The starting design is a nanobody that rests mainly by its CDR2 and CDR3 loops on a phosphoribosyltransferase family protein from Alphaproteobacteria.

Target sequence: ALESLYAIPCKTLHAAPLLADWIRAEVEAPLIIGPDVESEQWVAAVAARVGAPHVVLSKQRLGDREVRIGLPDLAAHRGRRTVLIDDIASSGRTLVAAAEALGLQGFAPPVCVVVHAVFGDDALARLQAVAQQIVSTDSIPHPTNAIWLAPLIAGRRP

Starting nanobody: QVQLQESGGGLVQAGGSLRLSCAKSGRTFSNFTMGWFRQAPGKEREFVAAIWWKGGYANYADSVKGRFTILRDKGMNTAYLQMNSLEPEDTAVYYCAANPNGYFAKEFFTFWGQGTQVTVSS

Here is the predicted structure of the unmutated complex.
């Protein structure tokens, strides 16, 4: 199916440059924040293309429903607009917890950028309470789509 | 260009409650944060609570969590601080503050009220 084909090329072709181009154009003085240590290589690739610093979260599952987010001391990055990147939002719990942890360190509500617009039941509403903006690629049609995959697939837009 | 007017301060006995109000007038910002700071005699001004106006996310100092609640009324352009289970160490001048860019750190708050005294007696 068309959806399956787009998902495969998007993952294979690395969405990082498209995320980075959008962030560079739309977010002033960003700090790129990735979901975990395992993703750090692609988070760093996004950040390098943006020309911005990056950090990654640590998280600890405290049961089936609980996630604790670890943030480093971000004092060196005060005043930057935080950008949380991930491949999906799912339930939104990790992104909400990260946004709350950033607020405790004095940062403004972040911009959330996900590759695939996969939102569980009320994840979008929960994220809207803590995030300035939520955007996704058009790999899955969704009201949050703002990053277009056509250049990655065809080399030019229709 | 933004004006902040506090009200609701006063004298209250330990264990009591008080509600502060802060009315905002002047220029409107879609992304602002509004909050409360306090300064006790001989101490530095410290963060109490703040709320992101658009989404309603609120943040609290550890010393007041569970006892204080910050609320917003968008229609009246007013923030409230409901203070319950007051203790003598809550005695301070309470300042309403705002910043136009959504930050919660003190150094980004650029608009300040004149302050209202809260005194909690033993």

Numbering is sequential along each chain, not by an antibody scheme. In CDR2, binder Trp52, Tyr57 and Asn59 cover parts of two target helices and the neighbouring loops. CDR3 lies along the target loops around Gly79 and Gly106, hydrogen bonding backbone to backbone with the latter. All structures and binding changes here come from a model's predictions, not from measurements. Every swap is in the binder.

## Step 1: Phe108Leu

Binder Phe108, in CDR3, rests on target Gly79. Can leucine do the same job?

Result: Computed binding goes down, with no reliable pose, so the start remains the running best. A flat ring may cover glycine's exposed backbone better than a branched chain.

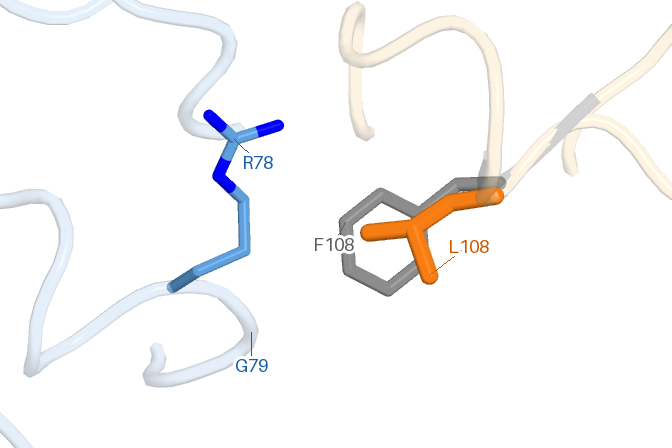
Phe108Leu beside target Arg78 and Gly79, with the old side chain gray, the new one orange and target residues blue. Each close-up shows one of several predicted models, with close polar atoms joined by dashes; only those that persist from model to model count as bonds in the text.

## Step 2: Gly56Ser/Tyr57Val

In CDR2, Gly56 grazes target Ala129, while Tyr57 lies on target Glu100 and Val130 and hydrogen bonds to Glu100's backbone. What do serine and valine change?

Result: The pair scores about level and is not kept. Ser56 hydrogen bonds to Ala129's backbone, but Val57 retains only Val130, and binder Trp52 loses Ala129. The gains and losses may cancel.

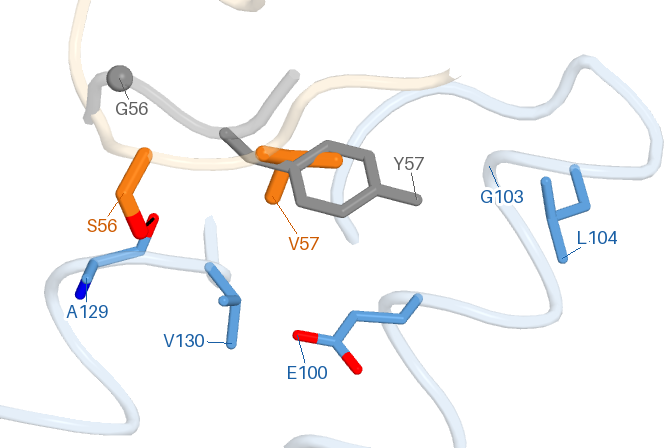
Gly56Ser/Tyr57Val near target Glu100, Ala129 and Val130.

## Step 3: Tyr57Trp

Binder Tyr57 bridges two helices at target Glu100 and Val130. How does a larger ring fare?

Result: A predicted gain makes this the running best. Trp57 touches both residues, hydrogen bonds to Glu100 and also reaches target Gly103. Its broader face probably covers the helices more fully.

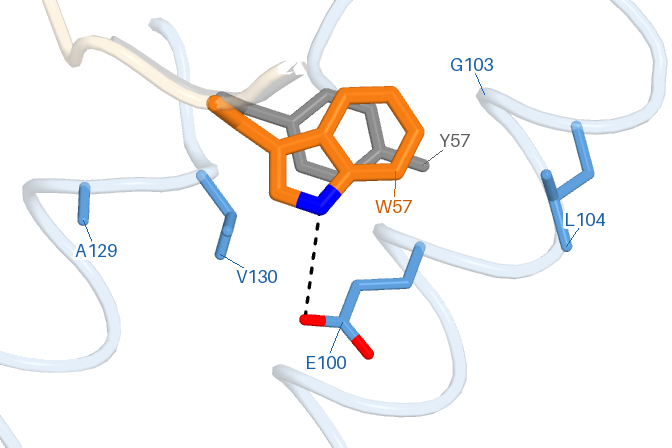
Tyr57Trp near target Glu100, Gly103 and Val130.

## Step 4: Phe104Tyr

Binder Phe104, in CDR3, sits against target Gly106, and their backbones hydrogen bond. What does an added hydroxyl do?

Result: Computed binding falls sharply, and the swap is dropped. No dependable pose emerges, and the contacts do not explain so large an effect.

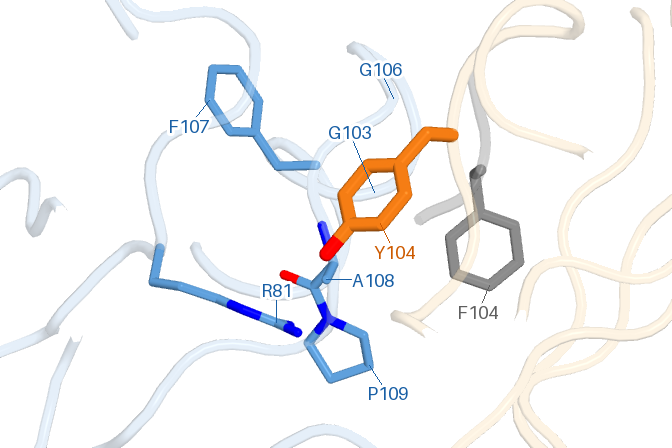
Phe104Tyr overlaid on the earlier pose, near target Gly103, Gly106 and Pro109.

## Step 5: Asn31Glu/Gly102Ile

Asn31, in CDR1, touches target Gln132, and Gly102, in CDR3, skims target Phe107, Ala108 and Pro109. How do a charge and a branched side chain fit?

Result: The variant scores far below the running best, with no trustworthy pose, and is set aside. Isoleucine may crowd the loop, though the glutamate could also be responsible.

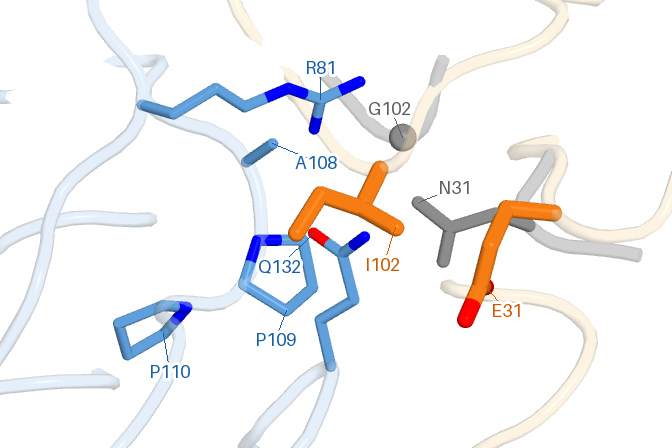
Asn31Glu/Gly102Ile overlaid on the earlier pose, near target Ala108, Pro109 and Gln132.

## Step 6: Tyr103Trp/Phe104Tyr

Binder Tyr103 contacts target Gly79, Phe107 and Ala108 and hydrogen bonds to Gly79's backbone, while Phe104 meets target Gly106. What if both rings grow?

Result: A large predicted loss, without a reliable pose, leaves the running best unchanged. Phe104Tyr alone already had a large effect, so this says little about Trp103.

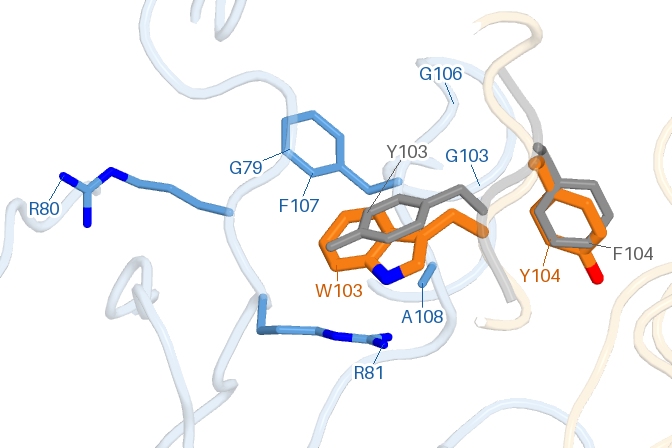
Tyr103Trp/Phe104Tyr overlaid on the earlier pose, near target Gly79, Gly106 and Phe107.

## Step 7: Asn99Ser/Tyr103Trp

Asn99, in CDR3, has no lasting target contact, while Tyr103 spans target Gly79, Phe107 and Ala108. How does this pairing compare?

Result: Computed binding goes up sharply, giving a new running best. Trp103 gives up the hydrogen bond but keeps the packing and adds target Gly106. Ser99 still makes no steady contact. Wider coverage may be the reason, but serine could help shape the loop, so neither gets sole credit.

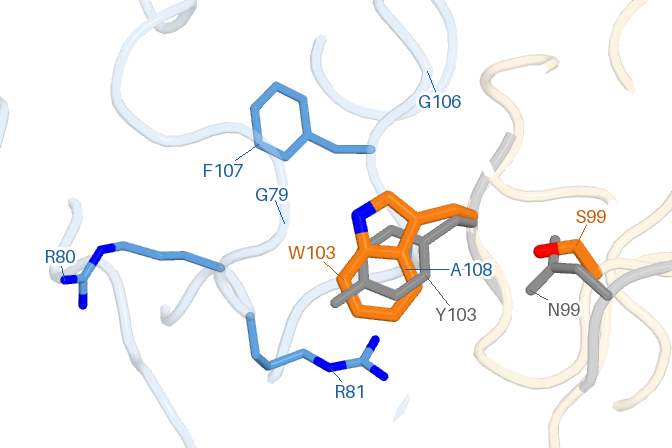
Asn99Ser/Tyr103Trp near target Gly79, Gly106, Phe107 and Ala108.

## Step 8: Trp52Phe/Gly56Arg

Binder Trp52 covers target Pro109 and Ala129 through Gln132, and Gly56 brushes Ala129. What follows from shrinking one and enlarging the other?

Result: This is expected to be a much weaker binder, has no convincing pose and is discarded. Arginine may be hard to fit so near the helix, but the two effects cannot be separated.

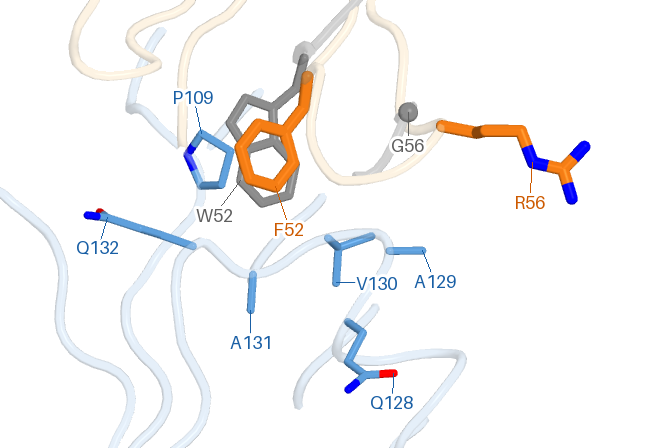
Trp52Phe/Gly56Arg near target Pro109, Ala129 and Gln132.

## Step 9: Trp52Phe/Phe104Tyr

Binder Trp52 and Phe104 contact the target around Pro109 and Gly106, respectively. What happens when these two swaps meet?

Result: The pair scores above the running best and replaces it. Phe52 loses target Ala129, whose backbone now hydrogen bonds with that of binder Trp57. Tyr104 keeps its hold on Gly106 and adds target Gly103 and Pro109.

Both rings now touch Pro109, so the smaller Phe52 may make room for the hydroxyl. That would fit the losses in steps 4 and 6, where Trp52 was present, although those designs also lacked Ser99.

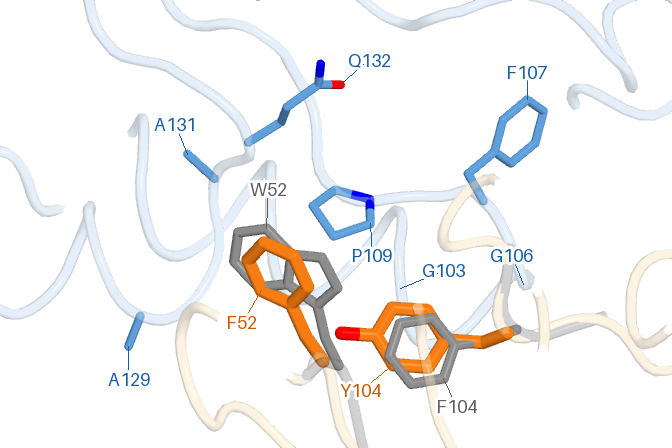
Trp52Phe/Phe104Tyr near target Gly103, Gly106, Pro109 and Ala129.

## Step 10: Gly55Ser/Glu107Asn

Gly55, in CDR2, lightly touches target Gln128 and Ala129, and Glu107, in CDR3, forms a salt bridge with target Arg78. How do two neutral polar residues compare?

Result: Computed binding drops steeply, no reliable pose is found, and neither swap stays. Asparagine cannot form the salt bridge, but losing the glycine may matter too.

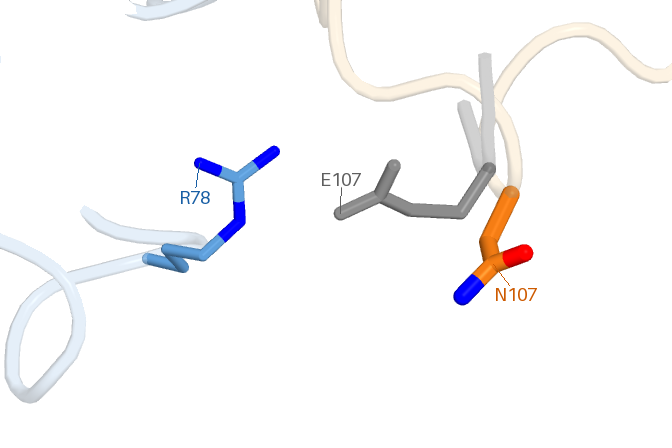
Glu107Asn overlaid on the earlier pose, beside target Arg78.

## Step 11: Tyr104Ser

Binder Tyr104 lies across target Gly103, Gly106 and Pro109. What happens with a hydroxyl but no ring?

Result: The predicted loss is large and the pose uncertain, so tyrosine stays. Serine could still make the backbone hydrogen bond, which suggests that the ring's packing matters.

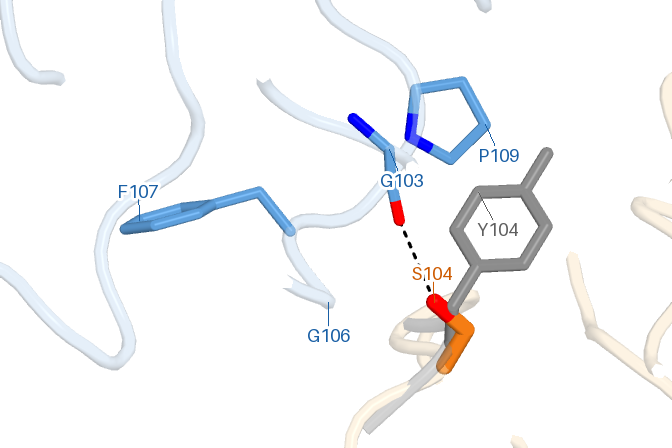
Tyr104Ser near target Gly103, Gly106 and Pro109.

## Step 12: Gly55Trp

Binder Gly55 just reaches target Gln128 and Ala129 at a helix end. What does a large aromatic do here?

Result: It scores far below the running best, lacks a dependable pose and is dropped. Space may be short, or the CDR2 turn may need backbone angles that favor glycine.

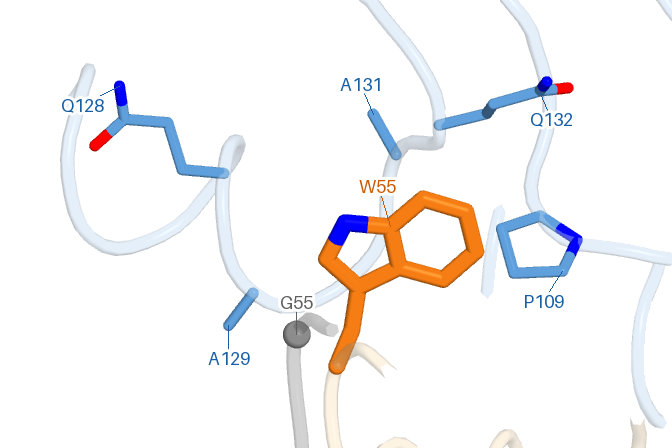
Gly55Trp near target Gln128, Ala129 and Gln132.

## Step 13: Gly55Lys

How does flexible, charged lysine fare in place of binder Gly55, beside target Gln128 and Ala129?

Result: Computed binding goes far down, with no settled pose, and glycine stays. Serine (in a pair), tryptophan and lysine all accompany large losses, suggesting that any side chain is unwelcome.

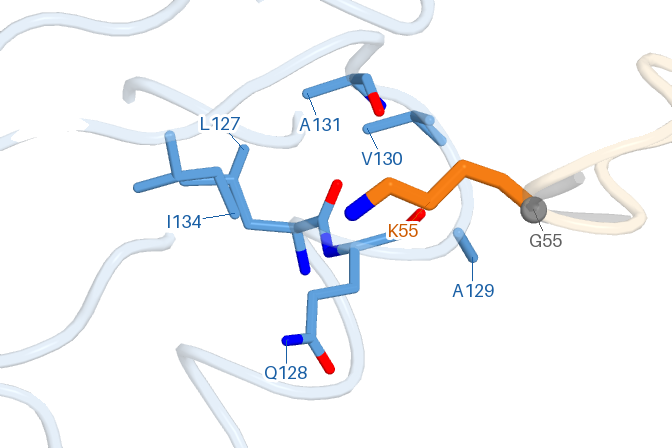
Gly55Lys overlaid on the earlier pose, near target Gln128 and Ala129.

## Step 14: Asn101Arg/Ala105Thr

In CDR3, Asn101 hydrogen bonds through its backbone to target Arg81, and Ala105 nestles against target Gly106, their backbones hydrogen bonded. What do larger side chains bring?

Result: They bring a large predicted loss and no credible pose, and are not kept. Arginine may be repelled by Arg81, or branched threonine may disturb the backbone pairing.

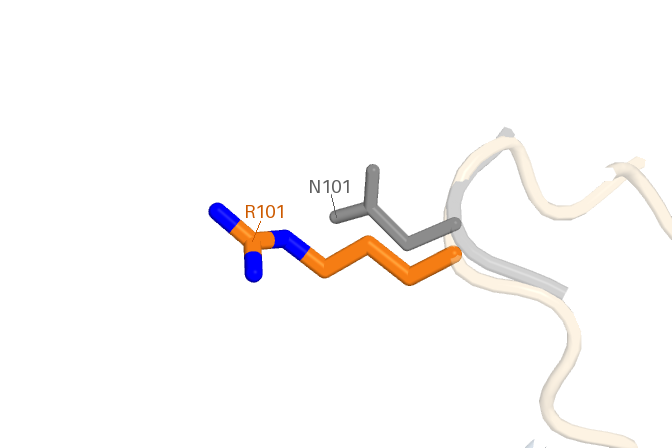
Asn101Arg overlaid on the earlier pose, with no target residue close enough to draw.

## Step 15: Phe52Trp/Trp57Tyr

Binder Phe52 covers target Pro109 and Val130 through Gln132, while Trp57 spans target Glu100, Gly103, Leu104 and Val130. How do the original residues fare now?

Result: The reversion is expected to be a much weaker binder and is set aside. Trp52 regains target Ala129, but Tyr57 holds only Glu100 and Val130 and lacks Trp57's backbone bond to Ala129. Reduced helix coverage and crowding near binder Tyr104 are both plausible causes.

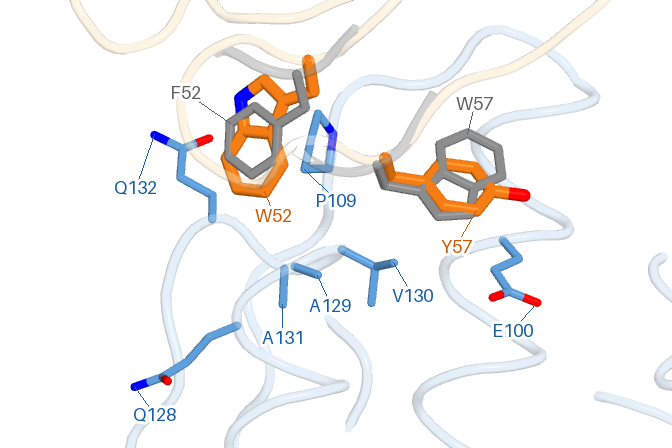
Phe52Trp/Trp57Tyr near target Glu100, Pro109, Ala129 and Val130.

## Step 16: Asn59Asp

Binder Asn59, in CDR2, hydrogen bonds to the backbone of target Gly103 and touches target Leu104. Does an acid of the same shape behave alike?

Result: Computed binding falls a long way and the pose is unreliable, so asparagine stays. Its amide probably donates a hydrogen bond to a backbone carbonyl, which charged aspartate cannot do.

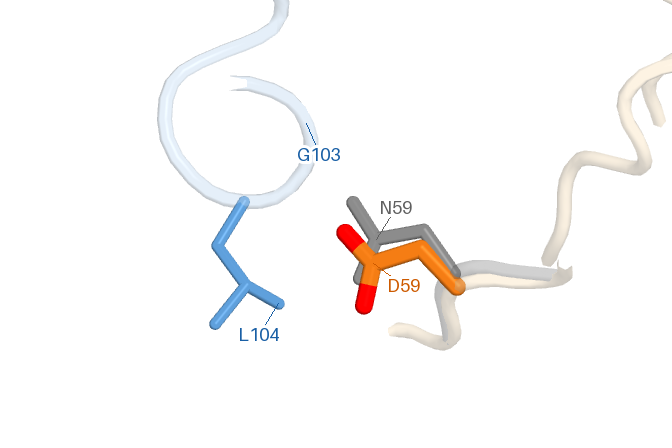
Asn59Asp overlaid on the earlier pose, beside target Gly103 and Leu104.

## Step 17: Trp57Phe/Ala105Asn

Binder Trp57 covers the helices from target Glu100 to Val130, and Ala105 pairs with target Gly106. How do phenylalanine and asparagine compare?

Result: The variant scores far below the running best and is dropped. Phe57 keeps the backbone bond to target Ala129 but loses target Leu104. Asn105 touches Gly106 without the backbone bond, and binder Tyr104 loses target Pro109. CDR3 may have shifted, though either swap could contribute.

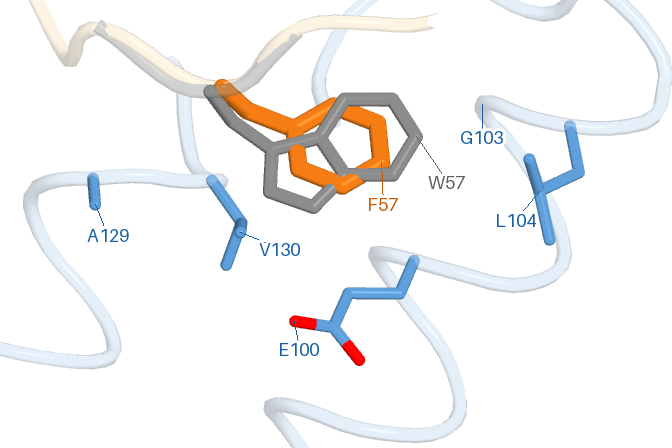
Trp57Phe near target Glu100, Gly103, Leu104 and Val130.

## Step 18: Tyr104His

Binder Tyr104 rests on target Gly103, Gly106 and Pro109. Can histidine's ring stand in?

Result: A large predicted loss, with no trustworthy pose, keeps tyrosine in place. The smaller, more polar ring probably covers this patch less well.

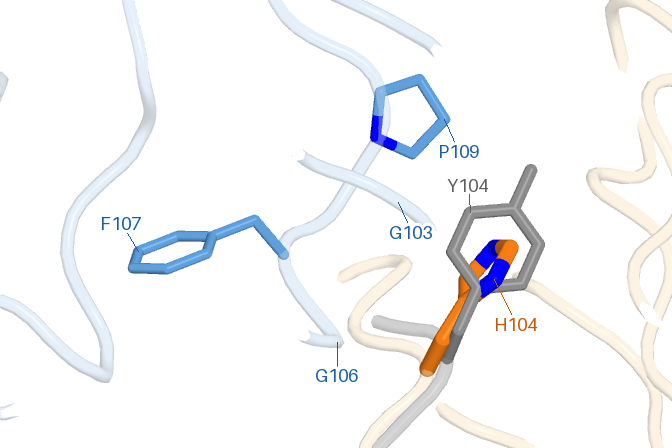
Tyr104His near target Gly103, Gly106 and Pro109.

## What the target wants

The overall best comes from step 9 and carries Trp52Phe/Tyr57Trp/Asn99Ser/Tyr103Trp/Phe104Tyr. Its modelled interface is confident, and it is expected to be a much stronger binder than the start.

Final nanobody: QVQLQESGGGLVQAGGSLRLSCAKSGRTFSNFTMGWFRQAPGKEREFVAAIFWKGGWANYADSVKGRFTILRDKGMNTAYLQMNSLEPEDTAVYYCAASPNGWYAKEFFTFWGQGTQVTVSS

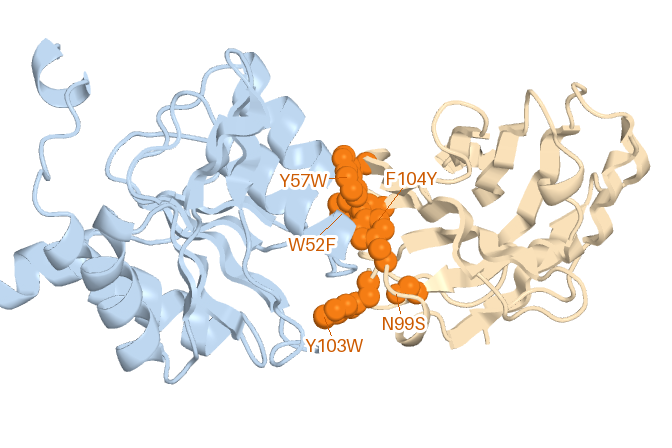
The final complex, with the target pale blue, the binder pale orange and side chains changed from the start as orange spheres.

The predictions favor broad aromatic side chains over this glycine-rich patch. Binder Trp57 spans the two helices, Trp103 (gained together with Ser99) bridges the loops at target Gly79 and Gly106, and Phe108 also covers Gly79. Binder Phe52 and Tyr104 share target Pro109 and are best treated as a pair.

Around these rings, the predictions favor keeping the binder's amide at Asn59 and glycine at 55. With less certainty, since they changed only in pairs, they favor small Gly102 and Ala105, Asn101 beside target Arg81, and acidic Glu107 opposite target Arg78. They weigh against side chains at binder position 55, an acid at 59, leucine at 108, smaller replacements for Trp57 or Tyr104, and tyrosine at 104 alongside Trp52.